Biochemist: What surface of the target does the binder cover?

Structural biologist: A patch of strands and adjoining loops on large ribosomal subunit protein bL27, from Planctomycetota. The structures and binding outcomes we discuss are all computed, not measured.

Biochemist: The target sequence is: MAHKMGTGSTTNGRDSNAQRRGIKCYGGETVTAGSIIVRQCGSRFKAGFGASTGRDYTIFAVQDGVVRFRNRFIDIVAAAPVADKA

The starting antibody Fv is: VH: QVQLQQPGAELVKPGASVKLSCKASGYTFTDSAIHWVKQRPGRGLEWIGRIIADDGSTKYNEKFKSKATLTVDKPSSTAYMQLSSLTSEDSAVYYCARELRFSEVGIDYWGQGTTLTVSS VL: QAVVTQESALTTSPGETVTLTCRSSTGAVTTVDYPNWVQEKPDHLFTGLIGGTSNRAPGVPARFSGSLIGDKAALTITGAQTEDEAIYFCALALNNVWVFGGGTKLTVL

Structural biologist: Numbering runs sequentially along each chain. I mark antibody residues VH or VL, and all others belong to the target.

Biochemist: What does VH p.Lys59Ser do, in CDR-H2?

Structural biologist: The modelled interface deteriorates. The swap trades a long, positive side chain for a short, neutral one, but neither this design nor the start has a reliable pose, so contacts cannot explain the result.

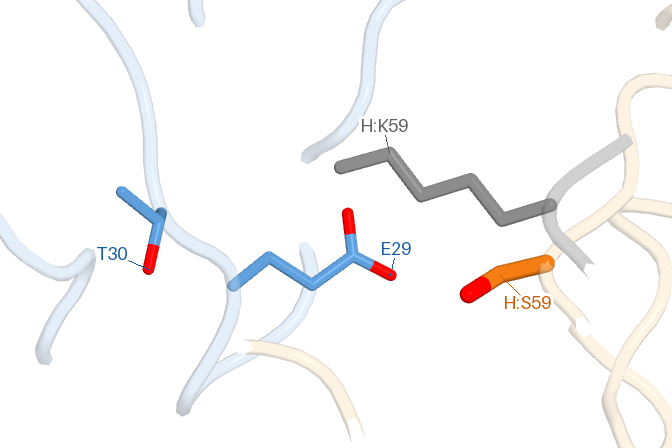
VH p.Lys59Ser with target Glu29 and Thr30, showing the old side chain in gray, the new one in orange and target residues in blue. Each close-up shows one of several predicted models, with close polar atoms joined by dashes; a bond that most other predictions lack is treated as absent in the text.

Biochemist: And VH p.Arg50His, in the same loop?

Structural biologist: Here too the modelled interface deteriorates. Histidine is shorter than arginine and mostly uncharged, though with both poses uncertain I cannot point to a lost contact. The start remains the best design so far.

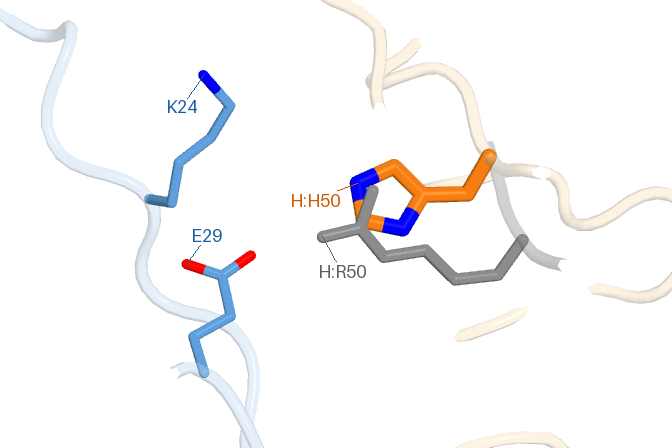
VH p.Arg50His with target Lys24 and Glu29.

Biochemist: What about VL p.Val32Ala, in CDR-L1?

Structural biologist: The modelled interface improves, making this the best design so far. A credible pose emerges, with the alanine against target Val77 and Ala79. A lone methyl group may fit this nonpolar spot more easily than a branched side chain.

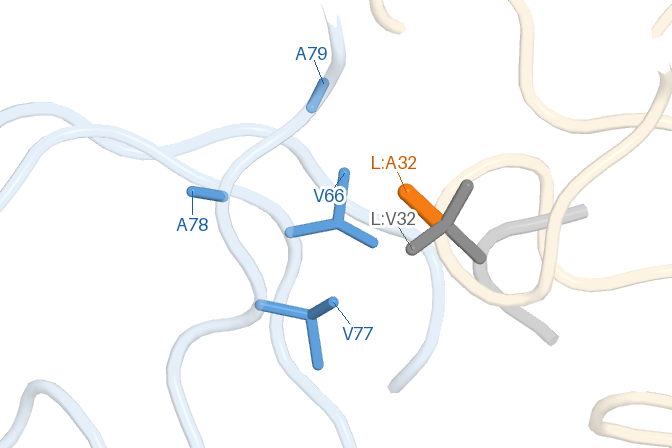
VL p.Val32Ala with target Val66, Val77, Ala78 and Ala79.

Biochemist: On that background, how does VH p.Phe102Glu fare?

Structural biologist: It makes the modelled interface deteriorate, so it is dropped. This CDR-H3 phenylalanine rests against target Ile23, Val38, Phe45 and Phe69, whereas glutamate leaves the pose uncertain. A carboxylate is probably a poor replacement for a ring among such hydrophobic neighbours.

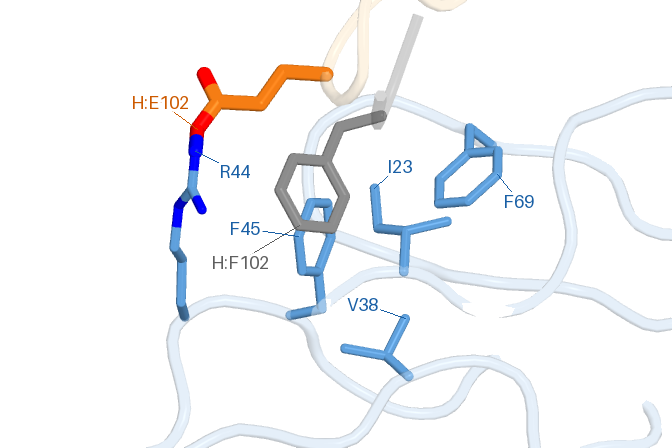
VH p.Phe102Glu with target Ile23, Val38, Arg44, Phe45 and Phe69.

Biochemist: What happens with VH p.Ser32Asn, in CDR-H1?

Structural biologist: The modelled interface deteriorates sharply. Serine only grazes target Tyr26, yet asparagine gives no dependable pose. There may be too little room for the larger amide, though so light a contact does not establish that.

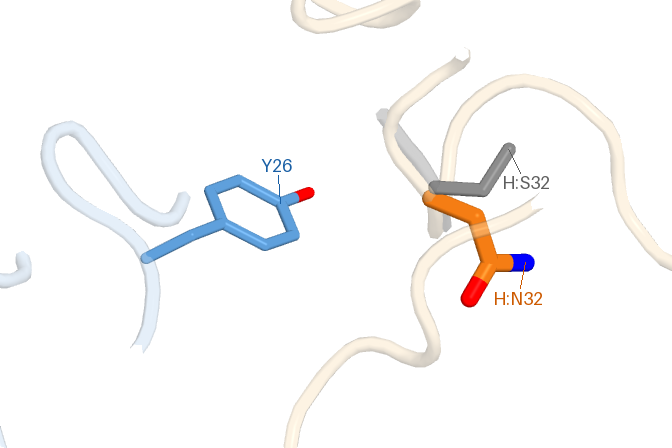
VH p.Ser32Asn laid onto the earlier design's pose, with target Tyr26.

Biochemist: And VH p.Asp55Phe, in CDR-H2?

Structural biologist: The modelled interface holds about level, and the swap is not kept. Aspartate just brushes target Lys24, while phenylalanine lies against Arg20, Gly22 and Lys24. VH Asp54 also gains a salt bridge and a backbone hydrogen bond with Arg20, but VH Lys74 comes close to that same positive residue. Repulsion may offset the gains.

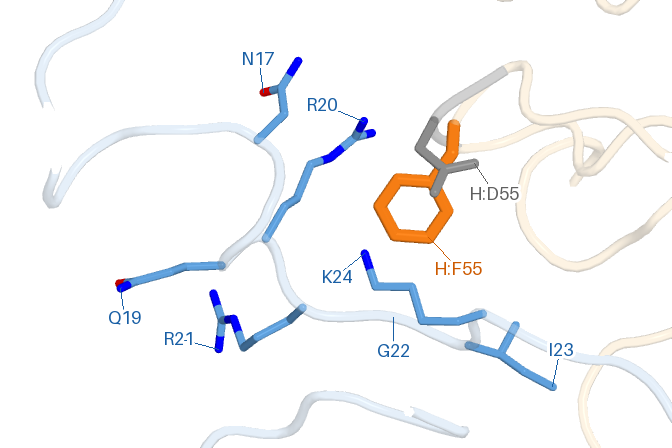
VH p.Asp55Phe with target residues including Arg20, Gly22 and Lys24.

Biochemist: How about VL p.Tyr34His, in CDR-L1?

Structural biologist: A large deterioration of the modelled interface follows. Tyrosine covers target Gly27, Gly28 and Arg68, and with histidine the pose becomes unreliable. Glycines leave backbone exposed for a broad ring to lie on, and the smaller imidazole may cover it less well.

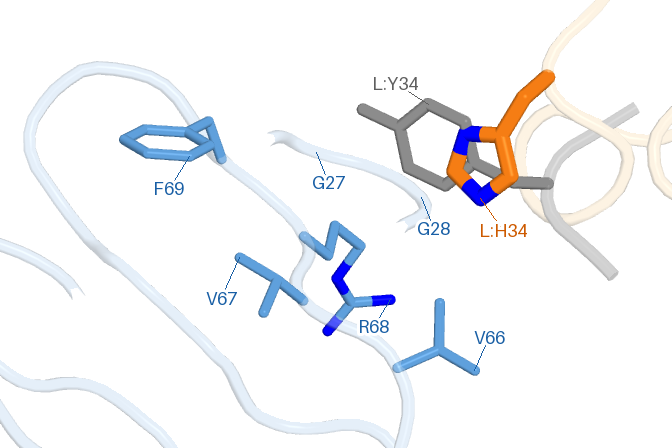
VL p.Tyr34His with target residues including Gly27, Gly28 and Arg68.

Biochemist: What does VH p.Ala33Val do, in CDR-H1?

Structural biologist: The modelled interface deteriorates markedly. Alanine sits against target Tyr26 and hydrogen-bonds to it through its own backbone. Valine yields no trustworthy pose, perhaps because its extra methyl groups obstruct that close approach.

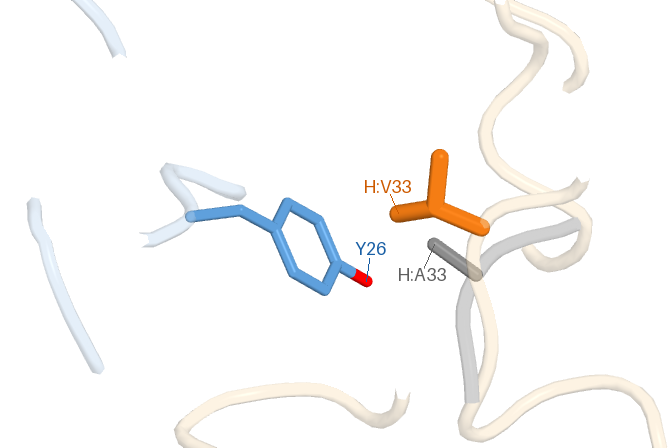
VH p.Ala33Val with target Tyr26.

Biochemist: And VH p.Ser103Gly, in CDR-H3?

Structural biologist: Again the modelled interface deteriorates greatly, and the pose is no longer clear. Serine has only a glancing contact with target Phe69, which hardly explains this. Glycine's flexibility might unsettle the loop.

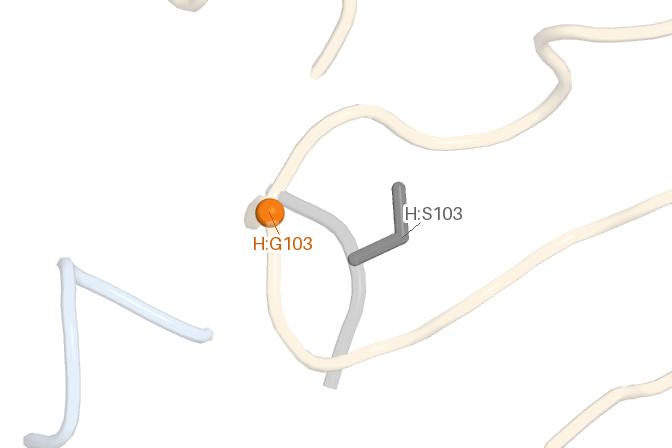
VH p.Ser103Gly, with no target residue close enough to be drawn.

Biochemist: What about VH p.Glu99Gln, also in CDR-H3?

Structural biologist: The modelled interface improves greatly, and this design, which retains VL Ala32, becomes the best so far. Both side chains rest on target Tyr26, but glutamine adds a hydrogen bond to the backbone of Gly27. Its amide can donate such a bond and spares the cost of burying a charge, which probably outweighs VH Phe102 losing contact with Val38.

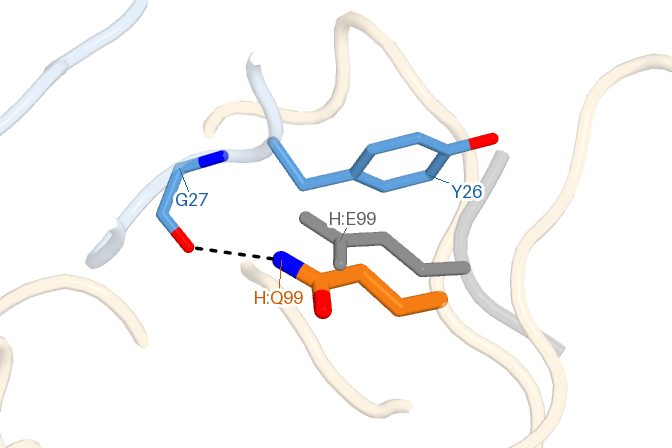
VH p.Glu99Gln with target Tyr26 and Gly27.

Biochemist: With that glutamine in place, how does VH p.Ser103Thr fare?

Structural biologist: The modelled interface deteriorates steeply. Serine still only skims target Phe69, and threonine has no convincing pose. Since both removing and enlarging the side chain hurt, I suspect an effect on loop shape.

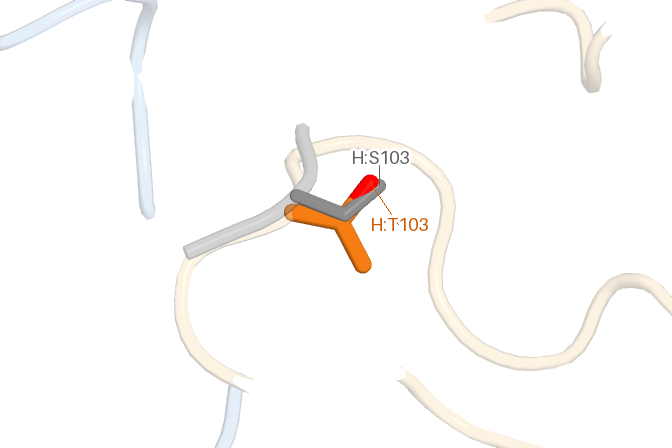
VH p.Ser103Thr, with no target residue near enough to be shown.

Biochemist: And VH p.Asp55Asn?

Structural biologist: It brings a large deterioration of the modelled interface. In the best design so far, this aspartate lies against target Lys24 and forms a salt bridge with it, while neutral asparagine leaves the pose in doubt. The lost charge may matter here, but it is no general requirement: phenylalanine is tolerated on the earlier background, where that bridge is absent.

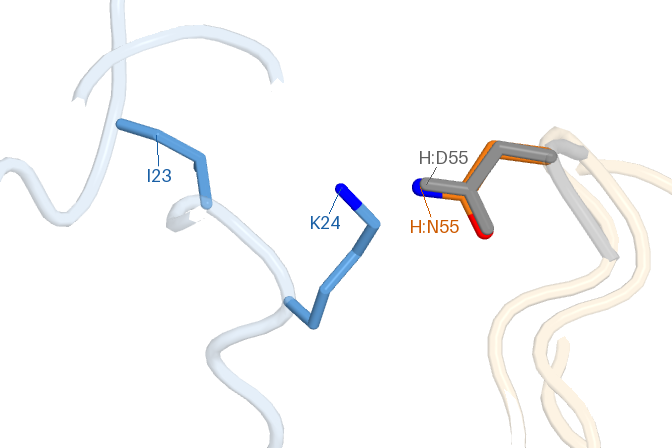
VH p.Asp55Asn laid onto the earlier design's pose, with target Ile23 and Lys24.

Biochemist: What happens with VH p.Phe102Ile?

Structural biologist: The modelled interface deteriorates severely. The ring now contacts target Arg44, Phe45 and Phe69, and isoleucine gives no reliable pose. Taken with the glutamate result, this suggests that the site needs the ring's size and flat shape as well as its hydrophobicity.

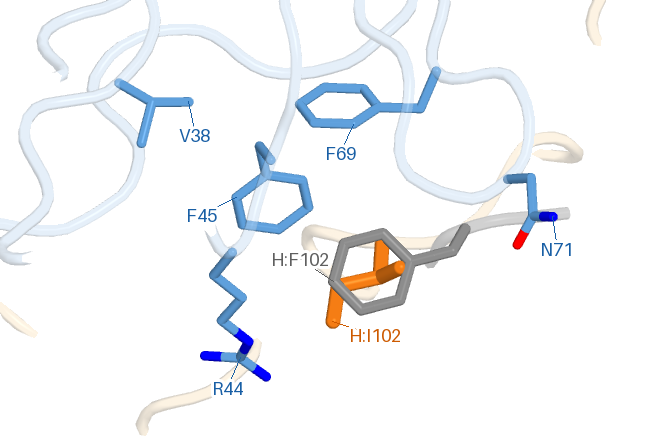
VH p.Phe102Ile with target Val38, Arg44, Phe45, Phe69 and Asn71.

Biochemist: And VH p.Arg50Asn?

Structural biologist: Here the modelled interface deteriorates heavily. Arginine forms a salt bridge with target Glu29, and with asparagine the pose is uncertain. Like histidine, asparagine lacks arginine's reach and dependable positive charge, which could account for both results.

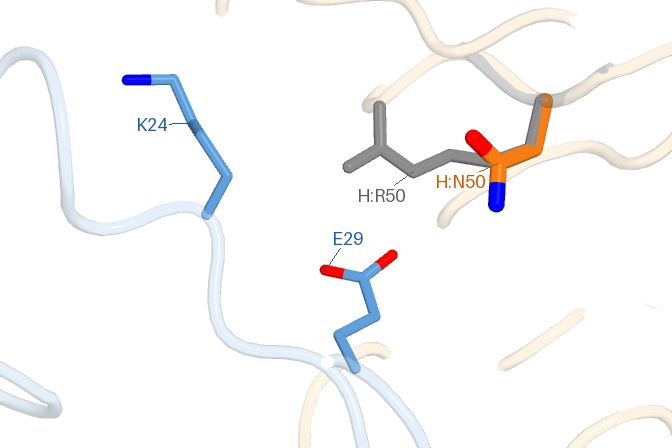
VH p.Arg50Asn laid onto the earlier design's pose, with target Lys24 and Glu29.

Biochemist: What does VL p.Ala93Val do, in CDR-L3?

Structural biologist: The modelled interface improves, and the swap joins the other two in the best design so far. Either side chain makes only faint contact with target Gly28. The gains lie elsewhere: VH Arg101 hydrogen-bonds to the backbone of Ile37, and VH Phe102 regains Val38. The bulkier valine may help position CDR-H3.

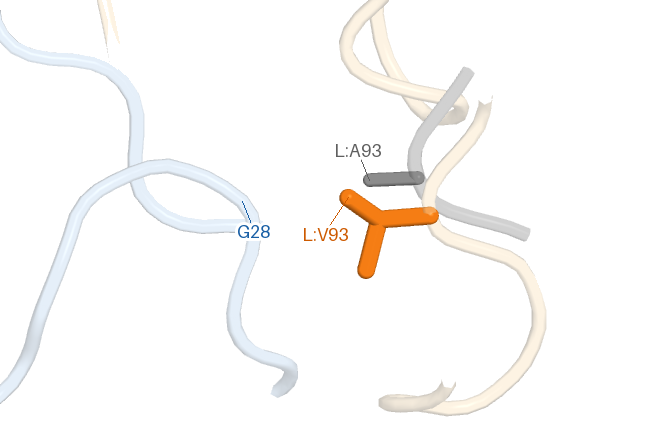
VL p.Ala93Val with target Gly28.

Biochemist: How does VH p.Ser103Thr fare on this background?

Structural biologist: The modelled interface deteriorates, though less than before, and serine stays. Threonine grazes target Phe69 just as serine does, but neighbouring VH Phe102 loses contact with Arg44. That fits an indirect effect on the loop.

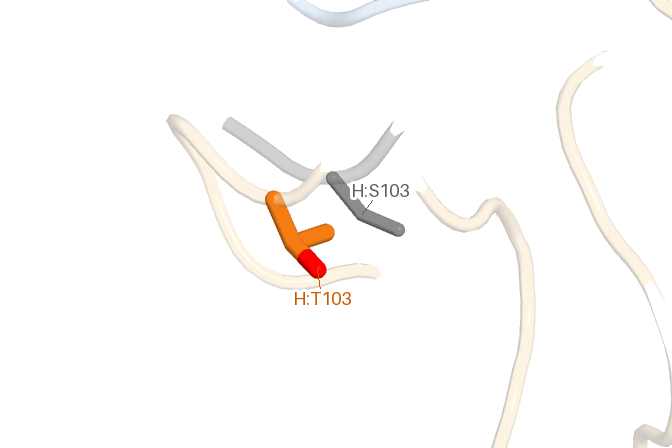
VH p.Ser103Thr in the VL Val93 background, with no target residue close enough to be drawn.

Biochemist: Which design is best overall?

Structural biologist: The one with VH p.Glu99Gln and VL p.Val32Ala/p.Ala93Val. Its modelled interface improves greatly over the start, although confidence in it is only moderate.

Its sequence is: VH: QVQLQQPGAELVKPGASVKLSCKASGYTFTDSAIHWVKQRPGRGLEWIGRIIADDGSTKYNEKFKSKATLTVDKPSSTAYMQLSSLTSEDSAVYYCARQLRFSEVGIDYWGQGTTLTVSS VL: QAVVTQESALTTSPGETVTLTCRSSTGAVTTADYPNWVQEKPDHLFTGLIGGTSNRAPGVPARFSGSLIGDKAALTITGAQTEDEAIYFCALVLNNVWVFGGGTKLTVL

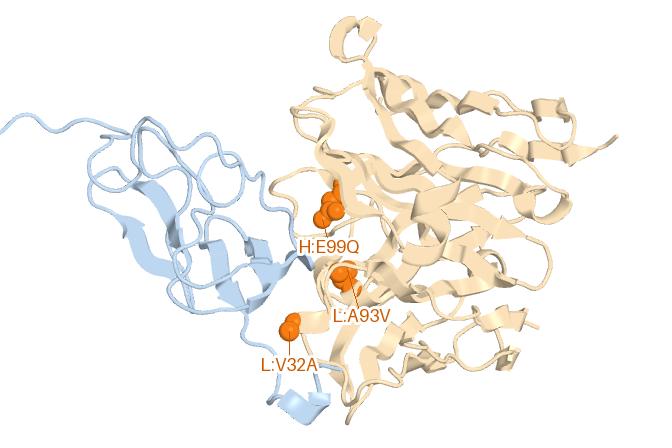
The whole final complex, with the target in pale blue, the binder in pale orange and the side chains that differ from the start as orange spheres.

Biochemist: So what does this target want from a binder?

Structural biologist: The predictions favor a close fit around target Tyr26 and Gly27: small VH Ser32 and Ala33 make backbone hydrogen bonds to the tyrosine, and neutral VH Gln99 bonds to the glycine's backbone. They favor aromatic rings at VH 102, against Val38, Arg44, Phe45 and Phe69, and at VL 34, over Gly27 and Gly28. Small VL Ala32 suits Val66, Val77 and Ala79, while VL Val93 and VH Ser103 seem to help indirectly.

They also favor complementary charges, with VH Arg50 and Lys59 meeting target Glu29. In the final model, the salt bridge to Lys24 comes from VH Asp54 rather than Asp55, and no swap tests Asp54.

The predictions argue against extra bulk at VH 32, VH 33 or VL 32, a negative charge at VH 99, and shorter, neutral residues at VH 50 or VH 59. They also disfavor asparagine at VH 55, histidine at VL 34, losing the ring at VH 102, and glycine or threonine at VH 103.